User: An arginine on one strand of my target, an M1 family metallopeptidase from Gammaproteobacteria, shares a binding site with two aspartates. How does my nanobody meet these opposite charges?

Target: MQTIIVNSRGQVRPTRVTKEQGDVLPLVFDFSLLLPTVDSYTVQGDMPVTGHSQDGSRITVTLNTGQACRTYDLVVRATGNGETRAATVQVKVEDRERGWNSMDCGCGGYW

Starting nanobody: EVQLVESGGGVVQPGGSLRLSCVASRITYSNYSMAWYRQTPGNQRDWLATIYDDGEIYYADSVKGRFTVSRDNAKNTVYLQMNSLRPEDTALYYCRDKSTGYWGQGTLVTVSS

The two are predicted to dock like this:
């Protein structure tokens, strides 16, 4: 389980995560250093998700498979004590079946 | 490498409209996925909208219904039509190639009476 830390200055770490296509897995946004309580939250972006939940100042977003070789934006906005703070991460979906052959370096070898 | 140039920014009154352009060069035809962002001083860049290579379009809630993304493949250009502009839309607007992560230089939009 990977955790995105939002520190007391609102800095997000890491800002980039990778996952393999086909995996459905949780990503935790931990606002506890910035927002001691979270009253509400939203999940936005173009990343396919299957669900989300809250435990205190931690927001768990379950990432769907996504499409290989796409990089998605995932935005969680948390509201607590009259403040709304956002955490944005990039989610890159890798091709799980990238070949043993070096000519198939995942997302088509473009770089 | 990909080069992105935003244009169309300017000063406009609340309720006004602007159309931003993002012209891309050196894009391989498989890299037509583009996103728009905006940034105010001291803040993280906010995602606004994405148009993918297959034509799927996504918008942030804050701009949905007011902003529209479109693409002209012949010109390698993605547009952001901004309507019903508000003072809080004042920001530096960027486009970004979603495949390479390269950013444009930004174009400034100021919404002020």

Reply: The structures and all changes in binding here are computed, not measured. Numbering is sequential along each chain, and residues are the binder's unless marked as the target's.

The arginine, target R70, forms salt bridges with D53, D54 and E56 in CDR2. K98 in CDR3 pairs with the aspartates, target D46 and D73, while T50, Y52 and Y58 gather around target D46.

User: Is Y58->L + K98->G expected to keep, gain or lose binding?

Reply: It is likely to lose a great deal, and no reliable pose emerges. Glycine cannot replace lysine's salt bridges, and leucine removes the ring lying against target D46. Either could matter.

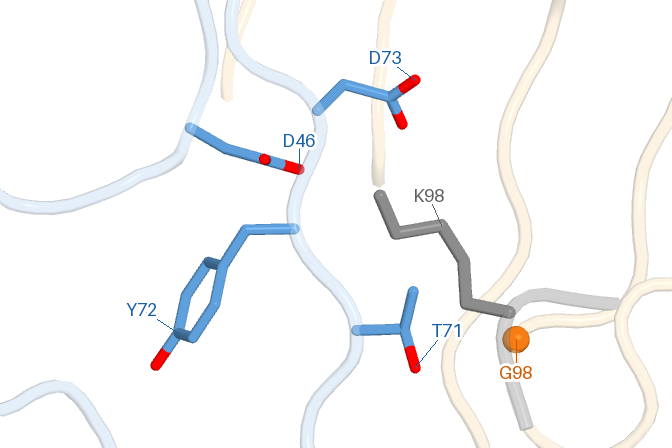
K98->G is laid onto the earlier pose beside target D46, T71, Y72 and D73, with old in gray, new in orange and target in blue. In every panel, a dashed line is a polar contact in that particular model; the text counts only contacts that most of the models share.

User: Which way does affinity move with D54->K + Y58->R?

Reply: Sharply downward, in the prediction. The binder's placement is uncertain, but turning a partner of target R70 positive plausibly causes repulsion, and the ring at 58 goes too.

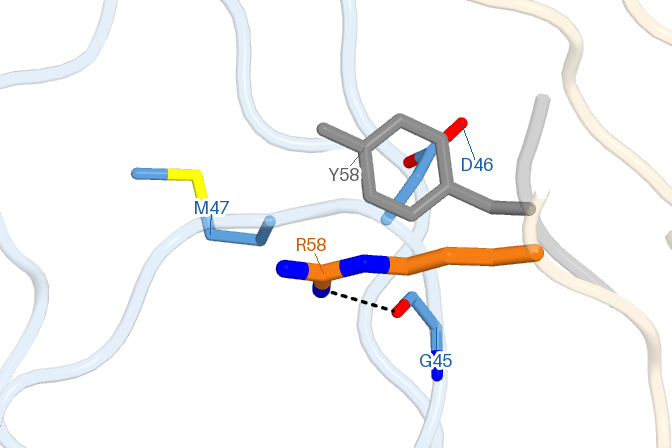
Y58->R is shown with target G45, D46 and M47.

User: How would swapping the working design for S30->F + Y52->V turn out?

Reply: As a predicted setback. Position 30 has no lasting contact either way. Y52 hydrogen-bonds to target D46 and lies against target D46, R70 and Y72, whereas the shorter valine only grazes the arginine. The binder shifts, and D54 and E56 lose their salt bridges.

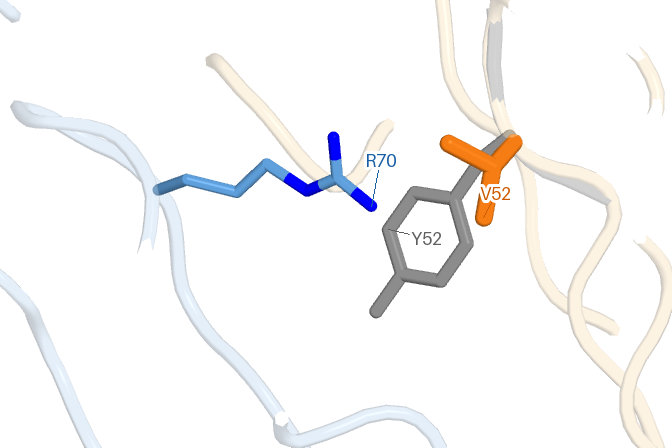
Y52->V is shown near target R70, with the old binder laid onto the new pose.

User: Does Y52->K + Y58->H + S99->N make association more or less stable?

Reply: Far less stable, as modelled. H58 hydrogen-bonds to the backbone of target G45 and N99 rests against target R70, but K52 abandons the tyrosine's contacts. Again the binder moves and the D54 and E56 bridges break, suggesting that a ring at 52 helps position CDR2.

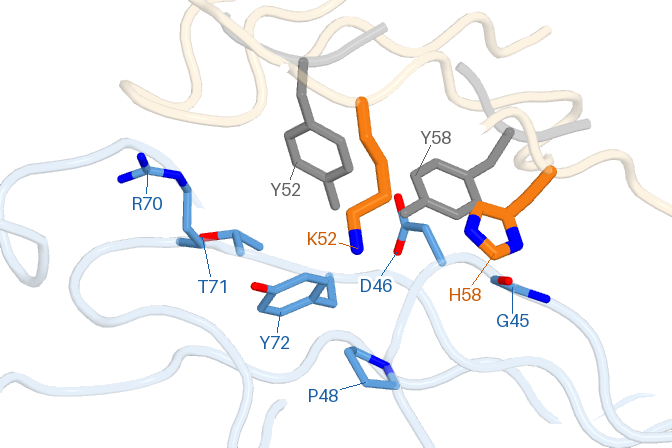
Y52->K + Y58->H is shown with target G45, D46, P48 and R70.

User: Indicate whether D53->K + R96->V raises, lowers or preserves binding.

Reply: It roughly preserves predicted binding. D53's bridge to target R70 disappears, as do the bonds from T50 and K98 to target D46. Valine, however, removes a positive charge near target R16, so the effects may offset each other. The working design stays unchanged.

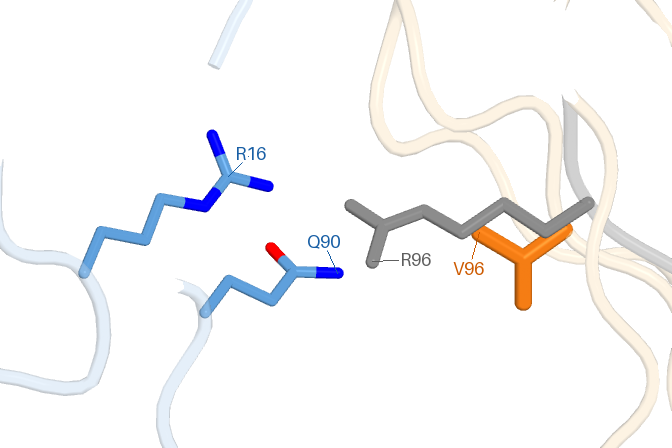
R96->V is shown with target R16 and Q90.

User: What is expected of Y52->V + K98->R?

Reply: A large predicted loss, with no dependable pose. Arginine keeps the charge facing the target aspartates but is bulkier, and the ring at 52 is missing. Their effects cannot be separated.

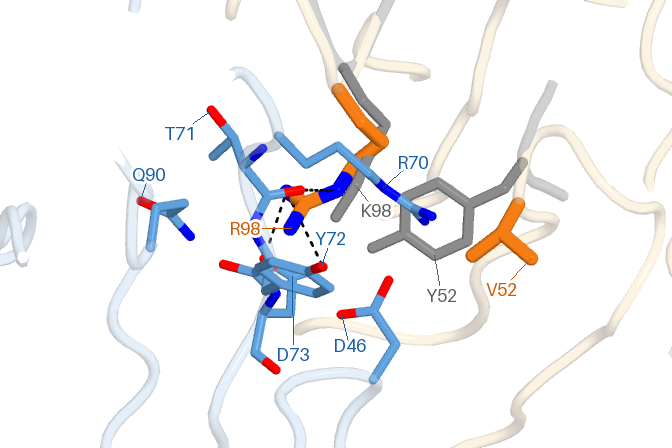
Y52->V + K98->R is shown with target D46, R70, Y72 and D73.

User: Where does S30->R + Y58->F + S99->E take affinity?

Reply: Upward, by prediction, and this becomes the working design. F58 sits against target D46 as tyrosine does, neither R30 nor E99 makes a steady contact, and D53's bridge lapses. These contacts do not explain the gain.

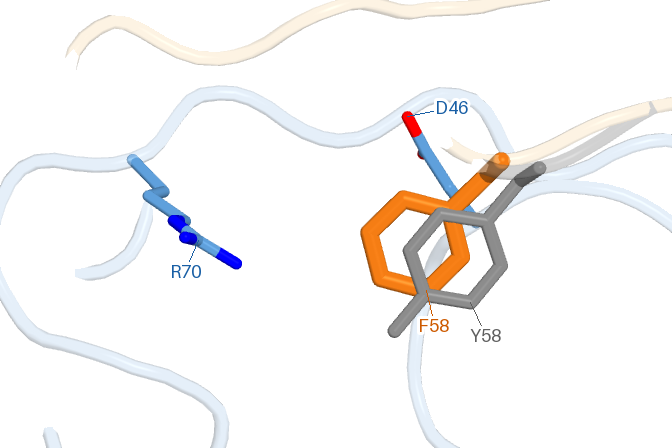
Y58->F is shown with target D46 and R70.

User: Would adopting T50->K + E56->W help or hurt?

Reply: It is predicted to hurt badly, leaving the pose unresolved. T50 hydrogen-bonds to target D46, where lysine may be too long despite its complementary charge. Tryptophan also puts bulk in place of an acid paired with target R70.

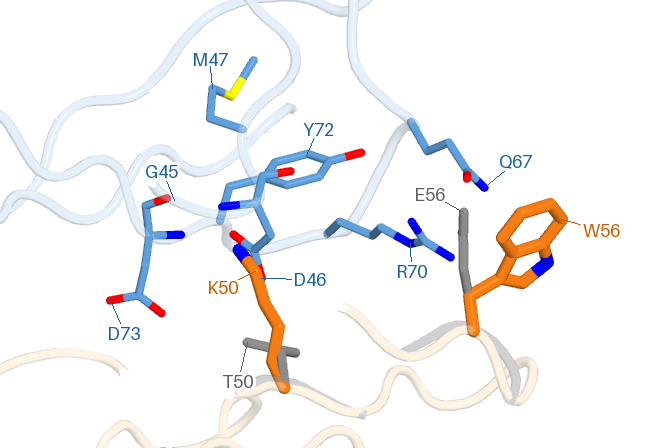
T50->K + E56->W is laid onto the earlier pose near target D46, Q67, R70 and D73.

User: How does Y52->F + F58->Y affect the association's stability?

Reply: The modelled association becomes more stable, and both substitutions carry forward. F52 gives up hydrogen bonds to target D46 and the target T71 backbone, yet still fits against target D46, R70 and Y72. The restored Y58 keeps its contact with target D46, and D61 regains target Q44. At 52, the ring seems to matter more than the hydroxyl.

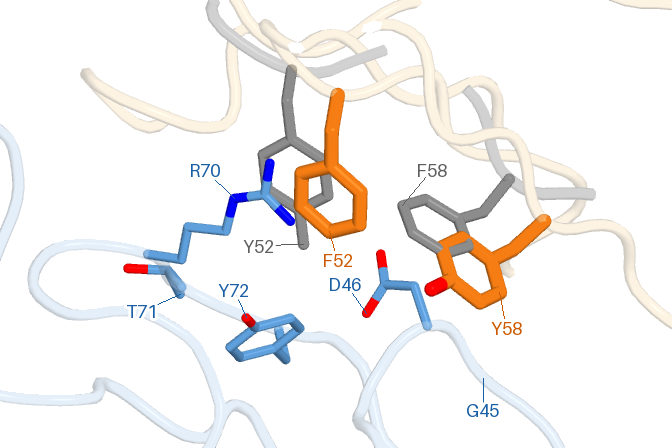
Y52->F + F58->Y is shown with target D46, R70, T71 and Y72.

User: Does T100->S + G101->F raise, lower or preserve binding?

Reply: It raises predicted binding and joins the working design. T100 only brushes target Y110 and G101 has no steady partner. Now the S100 backbone hydrogen-bonds to target R16, and F101 lies against that arginine, a favorable pairing for an aromatic ring. E99 also gains a hydrogen bond to target T71 and a salt bridge to target K92, while R96 no longer sits near target R16. Neither substitution can be credited alone.

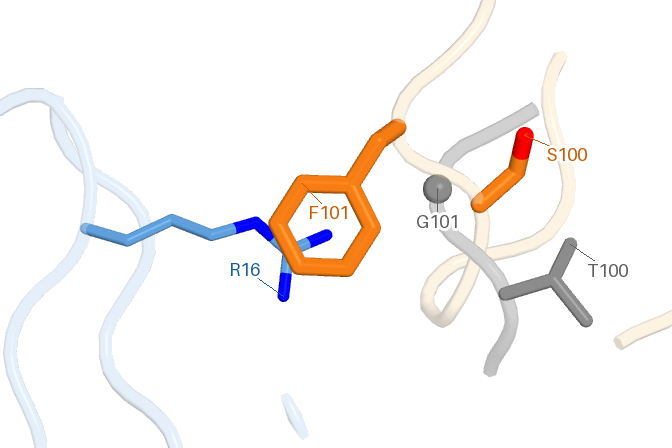
T100->S + G101->F is shown at target R16, with the old binder laid onto the new pose.

User: Should R30->K + E56->L keep, gain or lose binding?

Reply: It is likely to keep about the same, so the working design stands. Position 30 skims target W111 instead of target Y110. Leucine forfeits E56's bridge to target R70, perhaps tolerably because D53 and D54 remain.

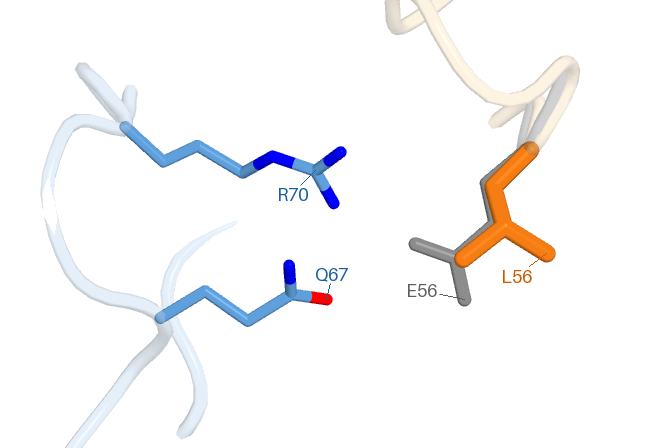
E56->L is shown with target Q67 and R70.

User: In which direction does T50->L + E99->L move affinity?

Reply: Steeply downward, as computed, without a trustworthy pose. Leucine side chains cannot reproduce T50's hydrogen bond to target D46 or E99's bonds to target T71 and K92. These polar surroundings probably suit them poorly.

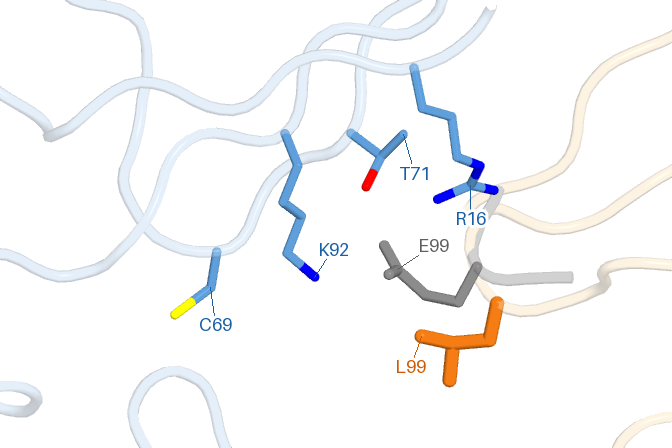
E99->L is laid onto the earlier pose near target R16, T71 and K92.

User: What would switching to E56->Y + K98->R mean?

Reply: A major predicted setback. Y56 loses touch with target R70, the binder shifts, and D61 loses its backbone hydrogen bond to target Q44. Yet R98 bridges both target aspartates, so the contacts only partly explain the drop.

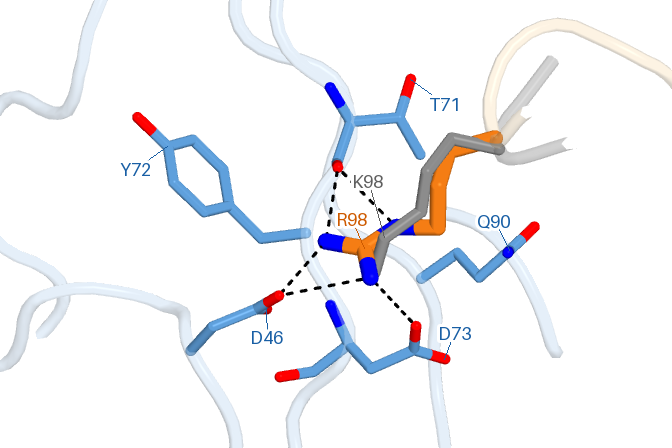
K98->R is shown with target D46, T71, Y72 and D73.

User: Is association more or less stable with F52->Y + D54->N?

Reply: Less stable, in the prediction. Tyrosine recovers its hydrogen bond to target D46, but neutral N54 offers target R70 only a hydrogen bond, and D53's bridge also goes. Weaker charge pairing may contribute.

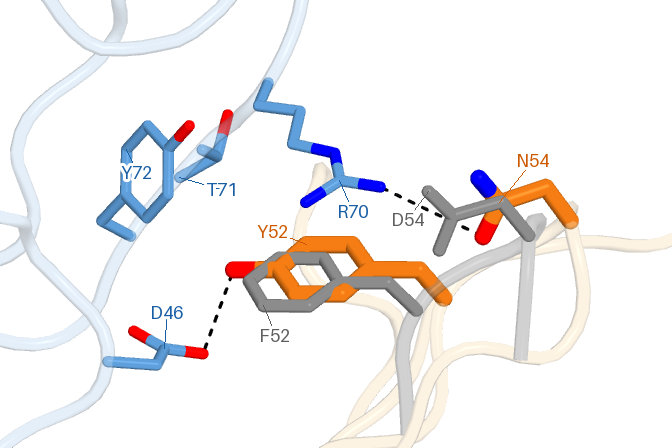
F52->Y + D54->N is shown with target D46, R70 and Y72.

User: Indicate what F52->Y + E99->S does to binding.

Reply: It lowers predicted binding. Serine loses glutamate's bonds to target T71 and K92. Y52 again bonds to target D46, while D53's bridge and D61's backbone bond again vanish, hinting that the hydroxyl costs contacts elsewhere.

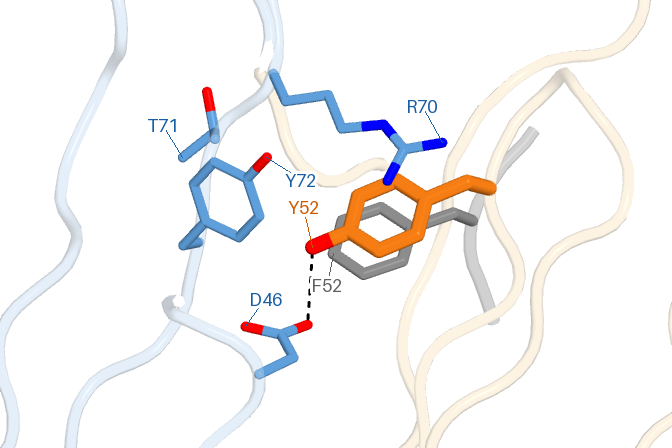
F52->Y is shown with target D46, R70, T71 and Y72.

User: What is the expectation for Y58->T + K98->W?

Reply: A heavy predicted loss, with no clear placement. Threonine offers less surface to target D46, and tryptophan would put a large neutral ring where lysine balances the target aspartates.

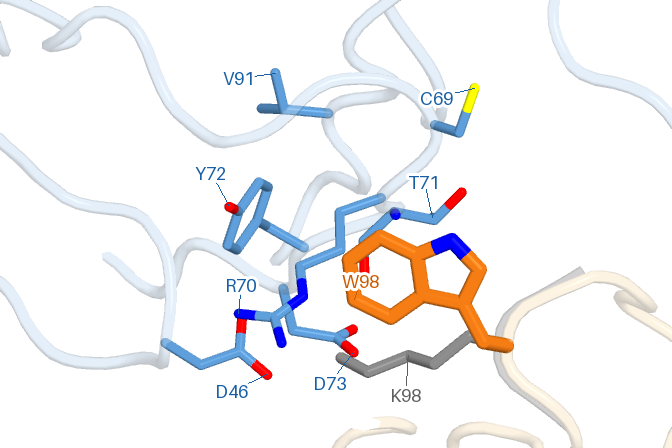
K98->W is laid onto the earlier pose near target D46, T71 and D73.

User: Where does affinity go with Y29->R + D54->E + K98->V?

Reply: Far downward, as modelled, and the pose is uncertain. Y29 has only a glancing contact with target Y110, and E54 keeps its charge. Losing lysine's salt bridges is therefore a plausible cause, though not an isolated one.

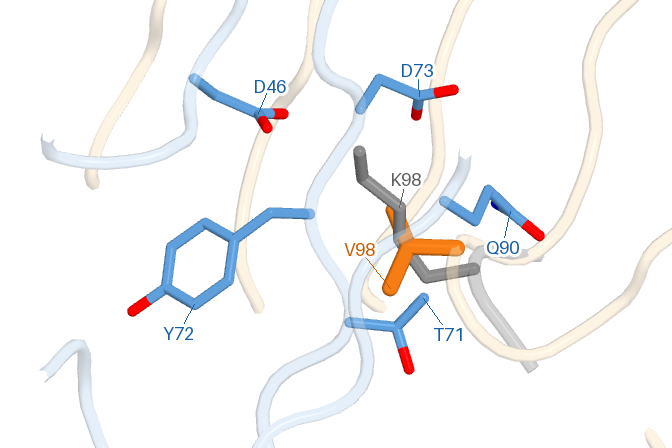
K98->V is laid onto the earlier pose near target D46, T71 and D73.

User: Which design comes out best overall?

Reply: The working design, carrying S30->R + Y52->F + S99->E + T100->S + G101->F. It is predicted to bind far better than the start, with a confidently modelled interface.

Its sequence: EVQLVESGGGVVQPGGSLRLSCVASRITYRNYSMAWYRQTPGNQRDWLATIFDDGEIYYADSVKGRFTVSRDNAKNTVYLQMNSLRPEDTALYYCRDKESFYWGQGTLVTVSS

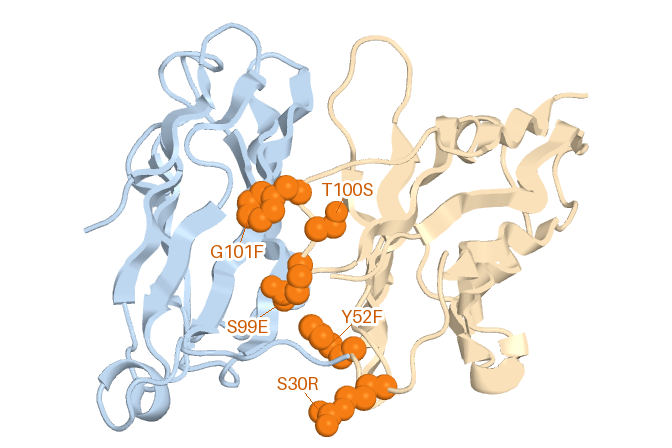
The final complex has the target in pale blue, the binder in pale orange and the changed side chains as orange spheres.

User: What does this target want from a binder?

Reply: The predictions favor lysine at 98 facing target D46 and D73, and acids at 53, 54 and 56 around target R70, although 53 or 56 can change in some combinations. Beside target D46, they favor small, polar threonine at 50, phenylalanine at 52, and tyrosine or phenylalanine at 58. In CDR3, glutamate at 99 reaches target T71 and K92, while serine at 100 and phenylalanine at 101 engage target R16. The framework adds support through Y37 and W47 at target D73, D61 at target Q44, and the binder's own D46 at target R77.

They disfavor replacing K98, even with arginine, removing the ring at 52, enlarging 50, or taking the negative charge from 54 or 99. Every variant combines substitutions, so these preferences for single positions remain inferences.